# Design review: an antibody Fv against the rhodanese domain of yeast ubiquitin carboxyl-terminal hydrolase 4

The target was the rhodanese domain of ubiquitin carboxyl-terminal hydrolase 4 from Saccharomyces cerevisiae.

Target sequence: SQMEILLIDIRSRLEFNKSHIDTKNIICLEPISFKMSYSDHDLEKKSLITSPNSEIKMFQSRNLFKFIILYTDANEYNVKQQSVLLDILVNHSFEKPISDDFTKIFILESGFPGWLKSNYGSQV

Starting Fv, with heavy (H:) and light (L:) chains each numbered sequentially: VH: QVQLQQWGAGLLKPSETLSLTCAVYGGSFSGYYWSWIRQPPGKGLEWIGEINHKGGTLYNPSLKSRVTMSVDTSKNQFSLKVSSVTAADTAVYFCARADFLYRAMDVWGKGTTVTVSS VL: QSVLTQPPSASGTPGQRVSISCSGSSSNILLLNVWWYQQLPGTAPKLLIFGDIRRPSGVPDRFSGSKSGTSASLAISGLRSEDEADYYCAAFDISLSAGVFGTGTKVTVL

Folding the sequences together gives this model.
């Protein structure tokens, strides 16, 4: 269903607009827009401020999804920021802590490059 | 380091309620999911469900109508109840800790054999 | 009707490489992580692989995981007699909202 999976693409908006995993519930969180000291509130107010309203709404509703899947690419900074986002969502959430709900967070370890090489890579 | 000890009645009659408890030693109770898994004789593993430290649960849909899990955070314990048991519930039951970040069941209890008489 | 299907058995001689497949679907392995567990006779399962490819501390690097699309694989290189055990893949399934174990593979060391 629509409320089963939320994907969070942790690449630049430019790269996201060029191509991304083709799914209904996906948002882009740019790696440069957040840091370790951020809370979930800071993500909504500072990291998503220029994002499309549909993406902001999906993030605000993140605890309604059973699964949140993070992915990025092979860029070392982006991989570091994926870990930072995971820590924020798990440990620094103030208003909607993932750790207090049954929402499960996973990392697509092979990232967007691995998706493109898979049997499902045409779904971009 | 972290250890799970489990106990409960091992012999039941049909229609009784299975009740098992698992205690957590040497580690934090919060920040993990606490799971029950069973294995019928000669068969594979079946995930029963999981519970977090706040009592939130997720159950195997095939068992959901008969399964209840609970936590007692003051004792670092979590429990499984399976109502209306039949011979099909005969199995070794394991408790396990699942890592919050990766959901990996990295610590397991030794198992409790439960037999439901025919 | 198994959600995650494995071959029932696999075998090899010491030193050989054995691979175990785990066939899933777009509702599990495609986007969600795969785990692998080893179960020696009469014991509880032991985690071998998490996050599709990662090894916990203490698991030898001759155990490796991989994933392509809706299928995952566990490889055991340099097979040893102590590797004789049952092996299970596992994943969460989106449609079931539940964890699922694979059907299991018995590895025999000849």
């Amino acid at each position: 269903s629509q409320m089963e999976i939320l994907l969070i693409d942790i690449r630049s908006r430019l790269e996201f607009n060029k191509s991304h995993i083709d799914t209904k519930n996906i948002i882009c969180l740019e790696p440069i827009s957040f840091k370790m000291s951020y809370s979930d509130h800071d993500l909504e107010k500072k990291s998503l401020i220029t994002s499309p309203n549909s993406e902001i709404k999906m993030f605000q509703s993140r605890n309604l999804f059973k699964f949140i899947i993070l992915y990025t690419d092979a860029n070392e900074y982006n991989v570091k920021q994926q870990s930072v986002l995971l820590d924020i969502l798990v440990n620094h959430s103030f208003e909607k802590p993932i750790s207090d709900d049954f929402t499960k967070i996973f990392i697509l370890e092979s990232g967007f490059p691995g998706w493109l090489k898979s049997n499902y890579g045409s779904q971009v | 380091q972290v250890q799970l000890q489990q106990w409960g009645a091992g012999l039941l009659k049909p229609s009784e309620t299975l009740s098992l408890t698992c205690a957590v030693y040497g580690g934090s109770f919060s920040g993990y999911y606490w799971s029950w898994i069973r294995q019928p004789p000669g068969k594979g593993l079946e995930w029963i469900g999981e519970i977090n430290h706040k009592g939130g649960t997720l159950y195997n849909p095939s068992l959901k109508s008969r399964v209840t899990m609970s936590v007692d955070t003051s004792k670092n314990q979590f429990s499984l109840k399976v109502s209306s048991v039949t011979a099909a519930d005969t199995a070794v039951y394991f408790c396990a800790r699942a890592d919050f970040l990766y959901r990996a069941m990295d610590v397991w209890g030794k198992g409790t054999t439960v037999t439901v008489s025919s | 009707q198994s959600v995650l299907t494995q071959p029932p058995s696999a075998s090899g001689t010491p030193g050989q490489r054995v691979s175990i497949s785990c066939s899933g679907s777009s509702s599990n392995i495609l986007l969600l992580n795969v785990w692998w567990y080893q179960q020696l006779p009469g014991t509880a399962p032991k985690l071998l692989i998490f996050g599709d490819i990662r090894r916990p501390s203490g698991v030898p690097d001759r155990f490796s995981g991989s994933k392509s699309g809706t299928s995952a694989s566990l490889a055991i290189s340099g097979l040893r007699s102590e590797d004789e055990a049952d092996y299970y893949c596992a994943a969460f399934d989106i449609s079931l909202s539940a964890g699922v174990f694979g059907t299991g593979t018995k590895v025999t060391v000849l």

All structures and outcomes here were computed predictions, and none was confirmed by experiment.

## 1. H:R103Y

H:Arg103, in CDR-H3, lay against the target's Lys104 and Phe106 (target residues carry no prefix), its positive charge close to the lysine's. The tyrosine variant scored above the start and became the running best.

H:Tyr103 kept both neighbours and added Ile105, hydrogen bonding to its backbone. H:Asn52 also gained contact with Phe102 and a hydrogen bond to the Ser99 backbone. Trading charge repulsion for a ring with a polar tip probably explained the gain.

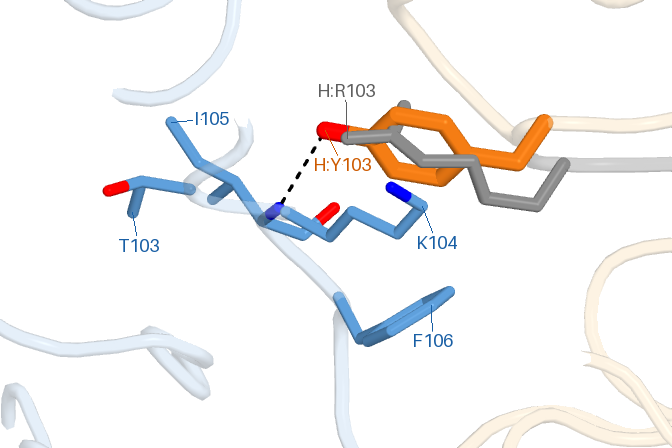
H:R103Y beside Lys104, Ile105 and Phe106, with the old side chain gray, the new one orange and target residues blue. Here and below, any dashes link polar atoms that lie close in one sampled model; the text counts only contacts that most of the models share.

## 2. L:N33V/L:D52N

L:Asn33, in CDR-L1, touched Phe106 and hydrogen bonded to the Ile107 backbone, while L:Asp52, in CDR-L2, only grazed Glu109. The pair of swaps gave a poorer predicted binder than the running best.

L:Val33 met Glu109 instead, L:Asn52 remained peripheral, and L:Leu30 lost Trp115. Valine's side chain cannot hydrogen bond, a plausible cause, although neither swap was tested alone.

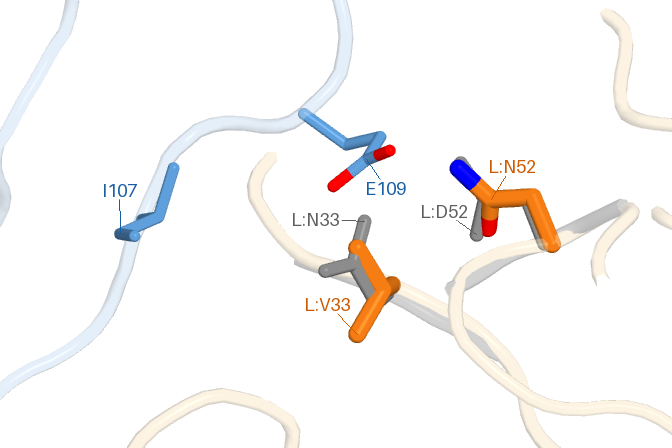
L:N33V/L:D52N near Ile107 and Glu109, with the old binder laid onto the new pose.

## 3. L:I94L

L:Ile94, in CDR-L3, rested against Glu4, Ile5 and Phe67. With leucine there, the variant scored below the running best.

L:Leu94 retained only Phe67. The binder shifted, bringing CDR-H2 against Ser99 and Asp100 but taking H:Tyr33, H:Glu50 and H:Asn52 off Phe102. The altered branching may have fitted less well here, with effects reaching the heavy chain.

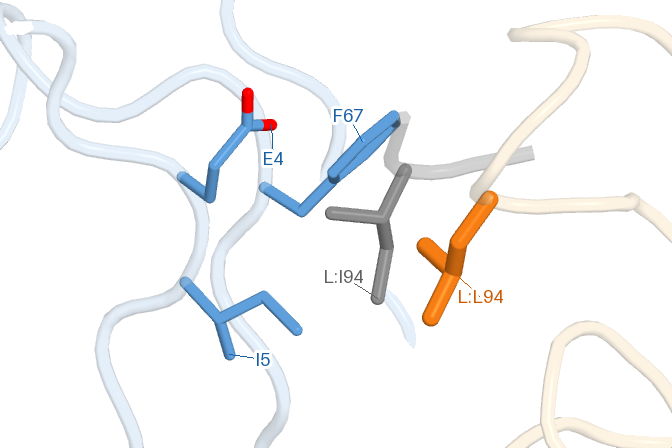
L:I94L with Glu4, Ile5 and Phe67.

## 4. H:Y103F

This swap removed the hydroxyl from H:Tyr103, which lay along Lys104, Ile105 and Phe106 and bonded to the Ile105 backbone. The result was expected to be a weaker binder than the running best.

H:Phe103 still met Lys104 and Phe106 but lost Ile105, and H:Asn52 lost its bond to Ser99. Since only the hydroxyl differed, its hydrogen bond probably supplied part of tyrosine's advantage.

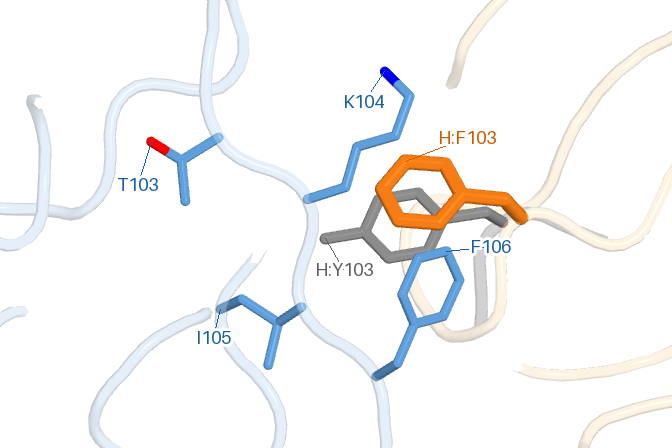
H:Y103F alongside target residues Thr103 to Phe106.

## 5. H:Y103A/L:I94M

Alanine replaced H:Tyr103 on the Lys104 to Phe106 strand, and methionine replaced L:Ile94 beside Glu4, Ile5 and Phe67. Together they scored below the running best.

H:Ala103 made no lasting target contact, while L:Met94 held Ile5 and Phe67 but not Glu4. H:Leu101 also lost Val90. Removing the ring and its hydrogen bond was a likely cost, though methionine's share could not be separated.

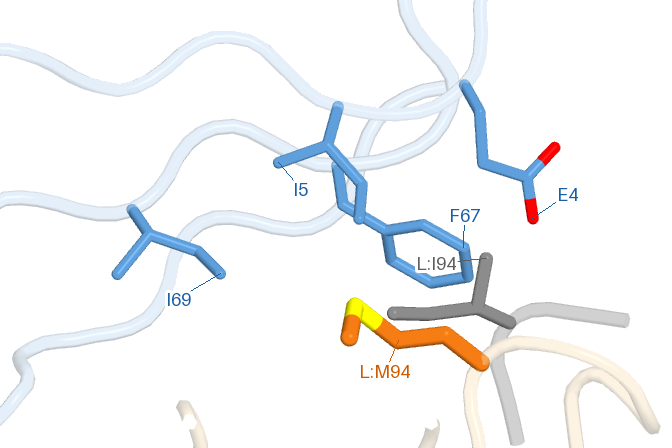
The L:I94M swap with Glu4, Ile5, Phe67 and Ile69.

## 6. H:E50R

H:Glu50, in CDR-H2, formed a salt bridge with Lys104 and touched Phe102. Reversing its charge produced a far poorer predicted binder than the running best.

H:Arg50 reached Asp101 and hydrogen bonded to the Asp100 backbone, but placed a positive charge near Lys104. H:Tyr33 and H:Asn52 both left Phe102. The new contacts apparently could not offset turning an attraction into a repulsion.

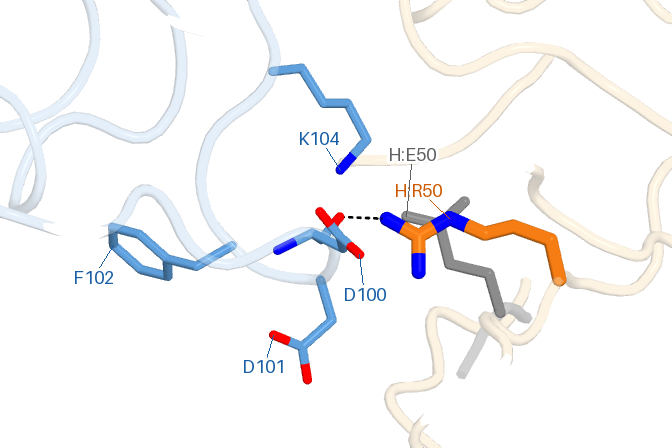
H:E50R among Asp100, Asp101, Phe102 and Lys104.

## 7. H:F100Y/H:Y103E

Both swaps fell in CDR-H3, where H:Phe100 leaned on Ser99 and H:Tyr103 held the strand around Ile105. The variant scored far below the running best.

H:Tyr100 only skimmed Asp100 and Ile105. H:Glu103 kept Phe106 and formed a salt bridge with Lys104, yet the Ile105 bond vanished and the binder moved, shedding Phe102 contacts. Complementary charge seemed unable to make up for these losses, but either swap could have contributed.

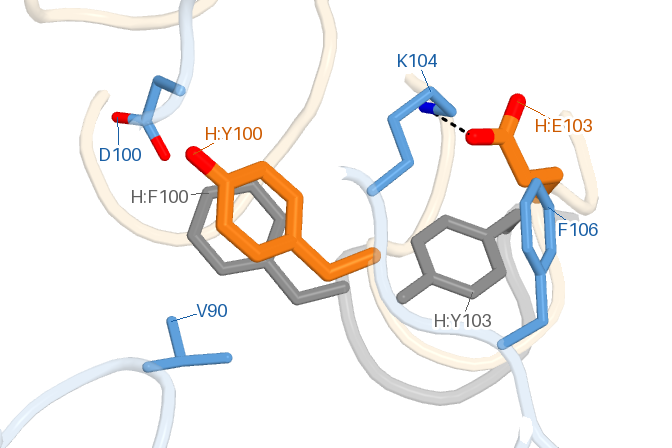
H:F100Y/H:Y103E with Val90, Asp100, Lys104 and Phe106, the old binder superimposed on the new pose.

## 8. H:F100L/H:Y103H

H:Phe100, beside Ser99, now became leucine, and H:Tyr103, bonded to Ile105, became histidine. This variant scored about level with the running best, which stayed in place.

H:Leu100 merely brushed Val90. H:His103 contacted Lys104 and Phe106 and preserved the Ile105 backbone bond. This suggested that another hydrogen-bonding ring could serve at H:103, although the swaps might have offset each other.

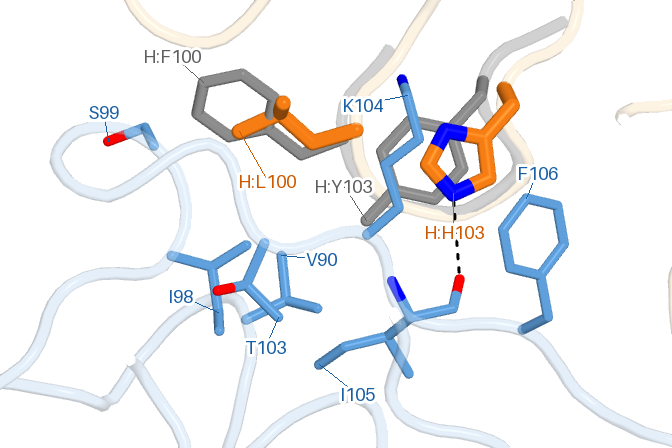
H:F100L/H:Y103H with Val90, Ser99 and Lys104 to Phe106.

## 9. L:L31V/L:D52Y

L:Leu31, in CDR-L1, nestled against Ile69 and Trp115, whereas L:Asp52 scarcely reached Glu109. The double variant was expected to be a weaker binder than the running best.

L:Val31 kept Trp115 but lost Ile69, and L:Tyr52 settled against Glu109. H:Tyr33, H:Glu50 and H:Leu58 came away from Phe102. Valine may have been too short for its hydrophobic patch, but the tyrosine could also have disturbed the fit.

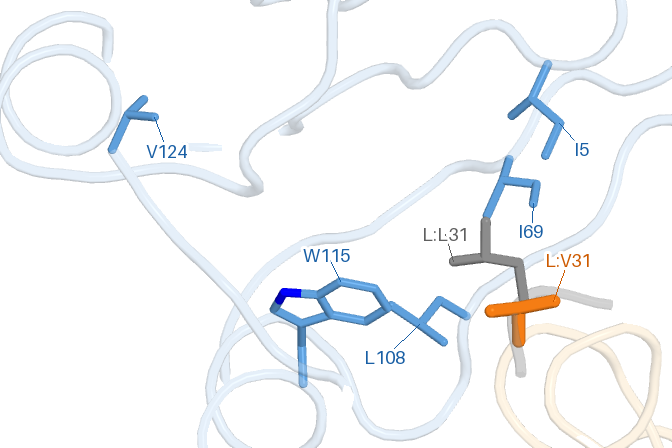
The L:L31V swap with Ile5, Ile69, Leu108 and Trp115.

## 10. L:N33L

Leucine replaced L:Asn33, which adjoined Phe106 and bonded to the Ile107 backbone. This single swap scored far below the running best.

L:Leu33 made only glancing contact with Ile107 and Glu109. Leucine is close to asparagine in size but has no amide, so the missing hydrogen bond was the likely cause, consistent with the valine in variant 2.

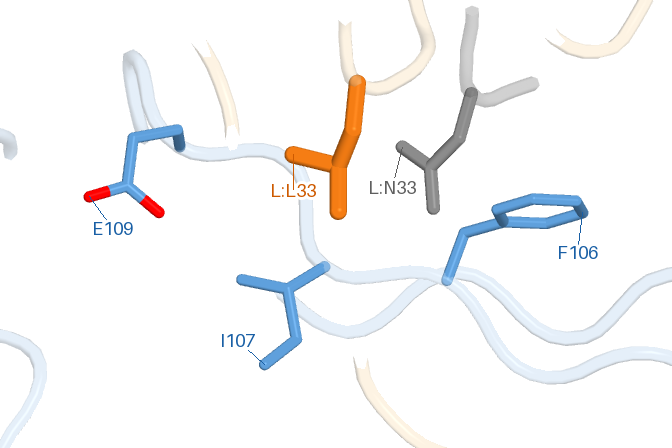
L:N33L beside Phe106, Ile107 and Glu109.

## 11. H:Y103W

A larger ring was substituted for H:Tyr103, the partner of Lys104, Ile105 and Phe106. Tryptophan made a poorer predicted binder than the running best.

H:Trp103 touched only Phe106. The pose changed, H:Tyr33 and H:Glu50 left Phe102, and H:Asn52 bonded to Asp100 instead of Ser99. The indole was probably too bulky, or its donor wrongly placed, to engage the Ile105 backbone.

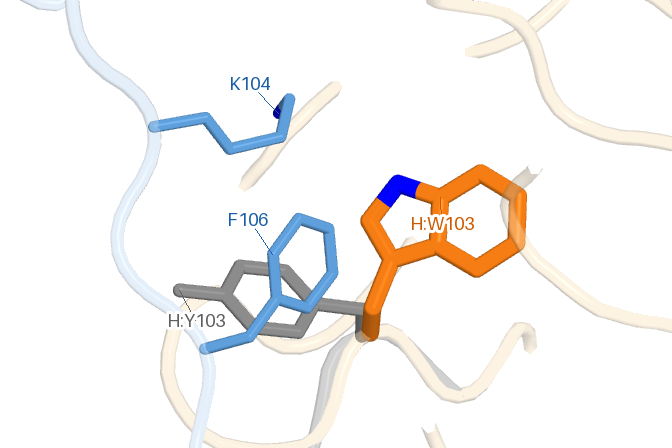
H:Y103W with Lys104 and Phe106, the old binder overlaid on the new pose.

## 12. H:I51L

H:Ile51, in CDR-H2, had no consistent contact with the target. The leucine variant scored above the running best and replaced it, carrying H:R103Y/H:I51L forward.

H:Leu51 came just within reach of Phe102, too little to explain the gain. It may have helped position its neighbours, H:Glu50 and H:Asn52.

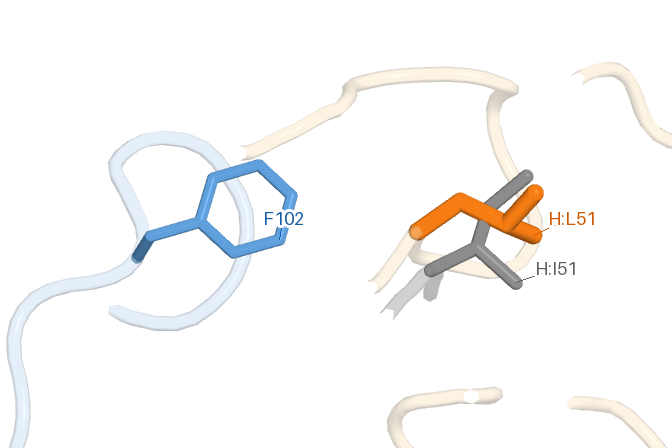
H:I51L near Phe102.

## 13. L:L32A/L:I94L

L:Leu32, in CDR-L1, contacted Phe67, Ile69 and Phe106, and L:Ile94 contacted Glu4, Ile5 and Phe67. The combination was expected to be a stronger binder and became the running best.

L:Ala32 retained only Phe106, while L:Leu94 met Ile5 and Phe67. L:Phe92 gained Phe106 and L:Asp52 closed on Glu109, while L:Trp35 left Phe106 and L:Ser97 left Lys66. Because L:I94L alone had scored below an earlier running best, its effect may depend on context. Perhaps alanine made room for repacking around Phe67, but it was never tested separately.

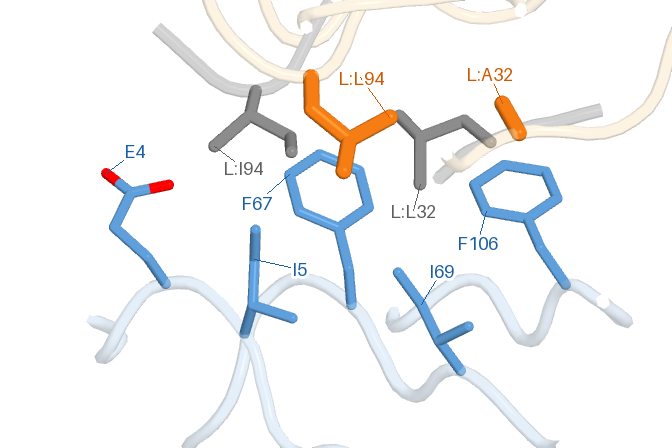
L:L32A/L:I94L with Glu4, Ile5, Phe67, Ile69 and Phe106.

## 14. H:L51W

H:Leu51, in faint contact with Phe102, was enlarged to tryptophan. The variant scored below the running best.

H:Trp51 found no stable target partner. H:Tyr33 lost Ser99 and Phe102, and H:Glu50 lost Phe102, although H:Phe100 gained Val90 and L:Ile53 gained Glu109. The bulk probably acted indirectly by displacing nearby heavy-chain residues.

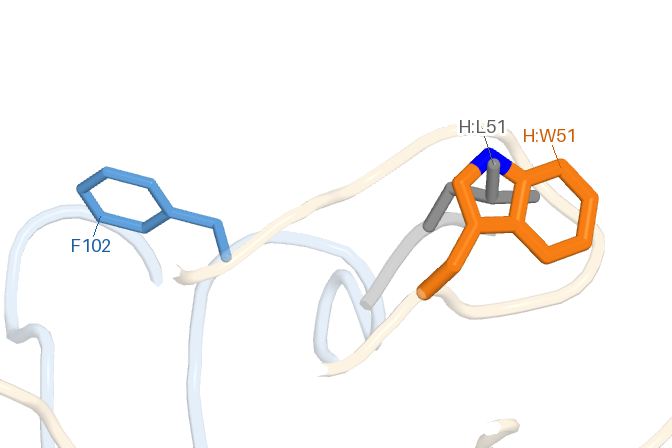
H:L51W near Phe102.

## 15. L:L31Y

L:Leu31, which by now rested only on Ile69, became tyrosine. Predicted binding was about unchanged, and the running best was kept.

L:Tyr31 reached Leu7 and Trp115 as well as Ile69, while H:Tyr33 lost Ser99. The hydrophobic patch appeared to have room for a ring without rewarding the extra contact.

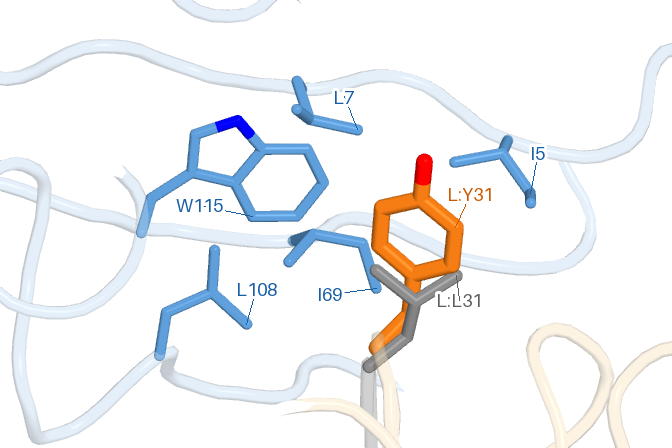
L:L31Y with Leu7, Ile69 and Trp115.

## The overall best and what the target wants

Variant 13, carrying H:R103Y/H:I51L/L:L32A/L:I94L, was the overall best. It scored far above the start, and its interface was predicted with confidence.

Final sequence: VH: QVQLQQWGAGLLKPSETLSLTCAVYGGSFSGYYWSWIRQPPGKGLEWIGELNHKGGTLYNPSLKSRVTMSVDTSKNQFSLKVSSVTAADTAVYFCARADFLYYAMDVWGKGTTVTVSS VL: QSVLTQPPSASGTPGQRVSISCSGSSSNILLANVWWYQQLPGTAPKLLIFGDIRRPSGVPDRFSGSKSGTSASLAISGLRSEDEADYYCAAFDLSLSAGVFGTGTKVTVL

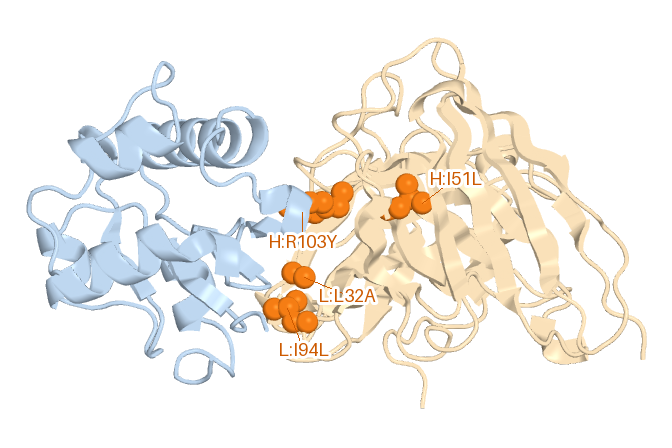
The final complex, with the target pale blue, the binder pale orange and side chains differing from the start as orange spheres.

The predictions favored polar anchors along the target's Lys104 to Ile107 strand: an acid at H:50 for Lys104, a hydrogen-bonding ring at H:103 for the Ile105 backbone, and asparagine at L:33 for the Ile107 backbone. Tyrosine suited H:103, with histidine a possible alternative.

Around these anchors, the favored design covered Phe102 with H:Tyr33 and CDR-H2, a contact that many poorer variants eroded. Leucine was preferred at H:51. L:Leu30, L:Leu31, L:Phe92 and L:Leu94 covered the hydrophobic surface that includes Ile5, Phe67, Ile69 and Trp115, with L:Leu94 favored only alongside L:Ala32. Salt bridges from H:Lys54 to Asp100 and from L:Arg54 to Glu109 were present but untested.

The predictions argued against positive charge near Lys104, aliphatic side chains at L:33, and tryptophan at H:51 or H:103. They favored keeping the backbone hydrogen bonds over simply adding bulk.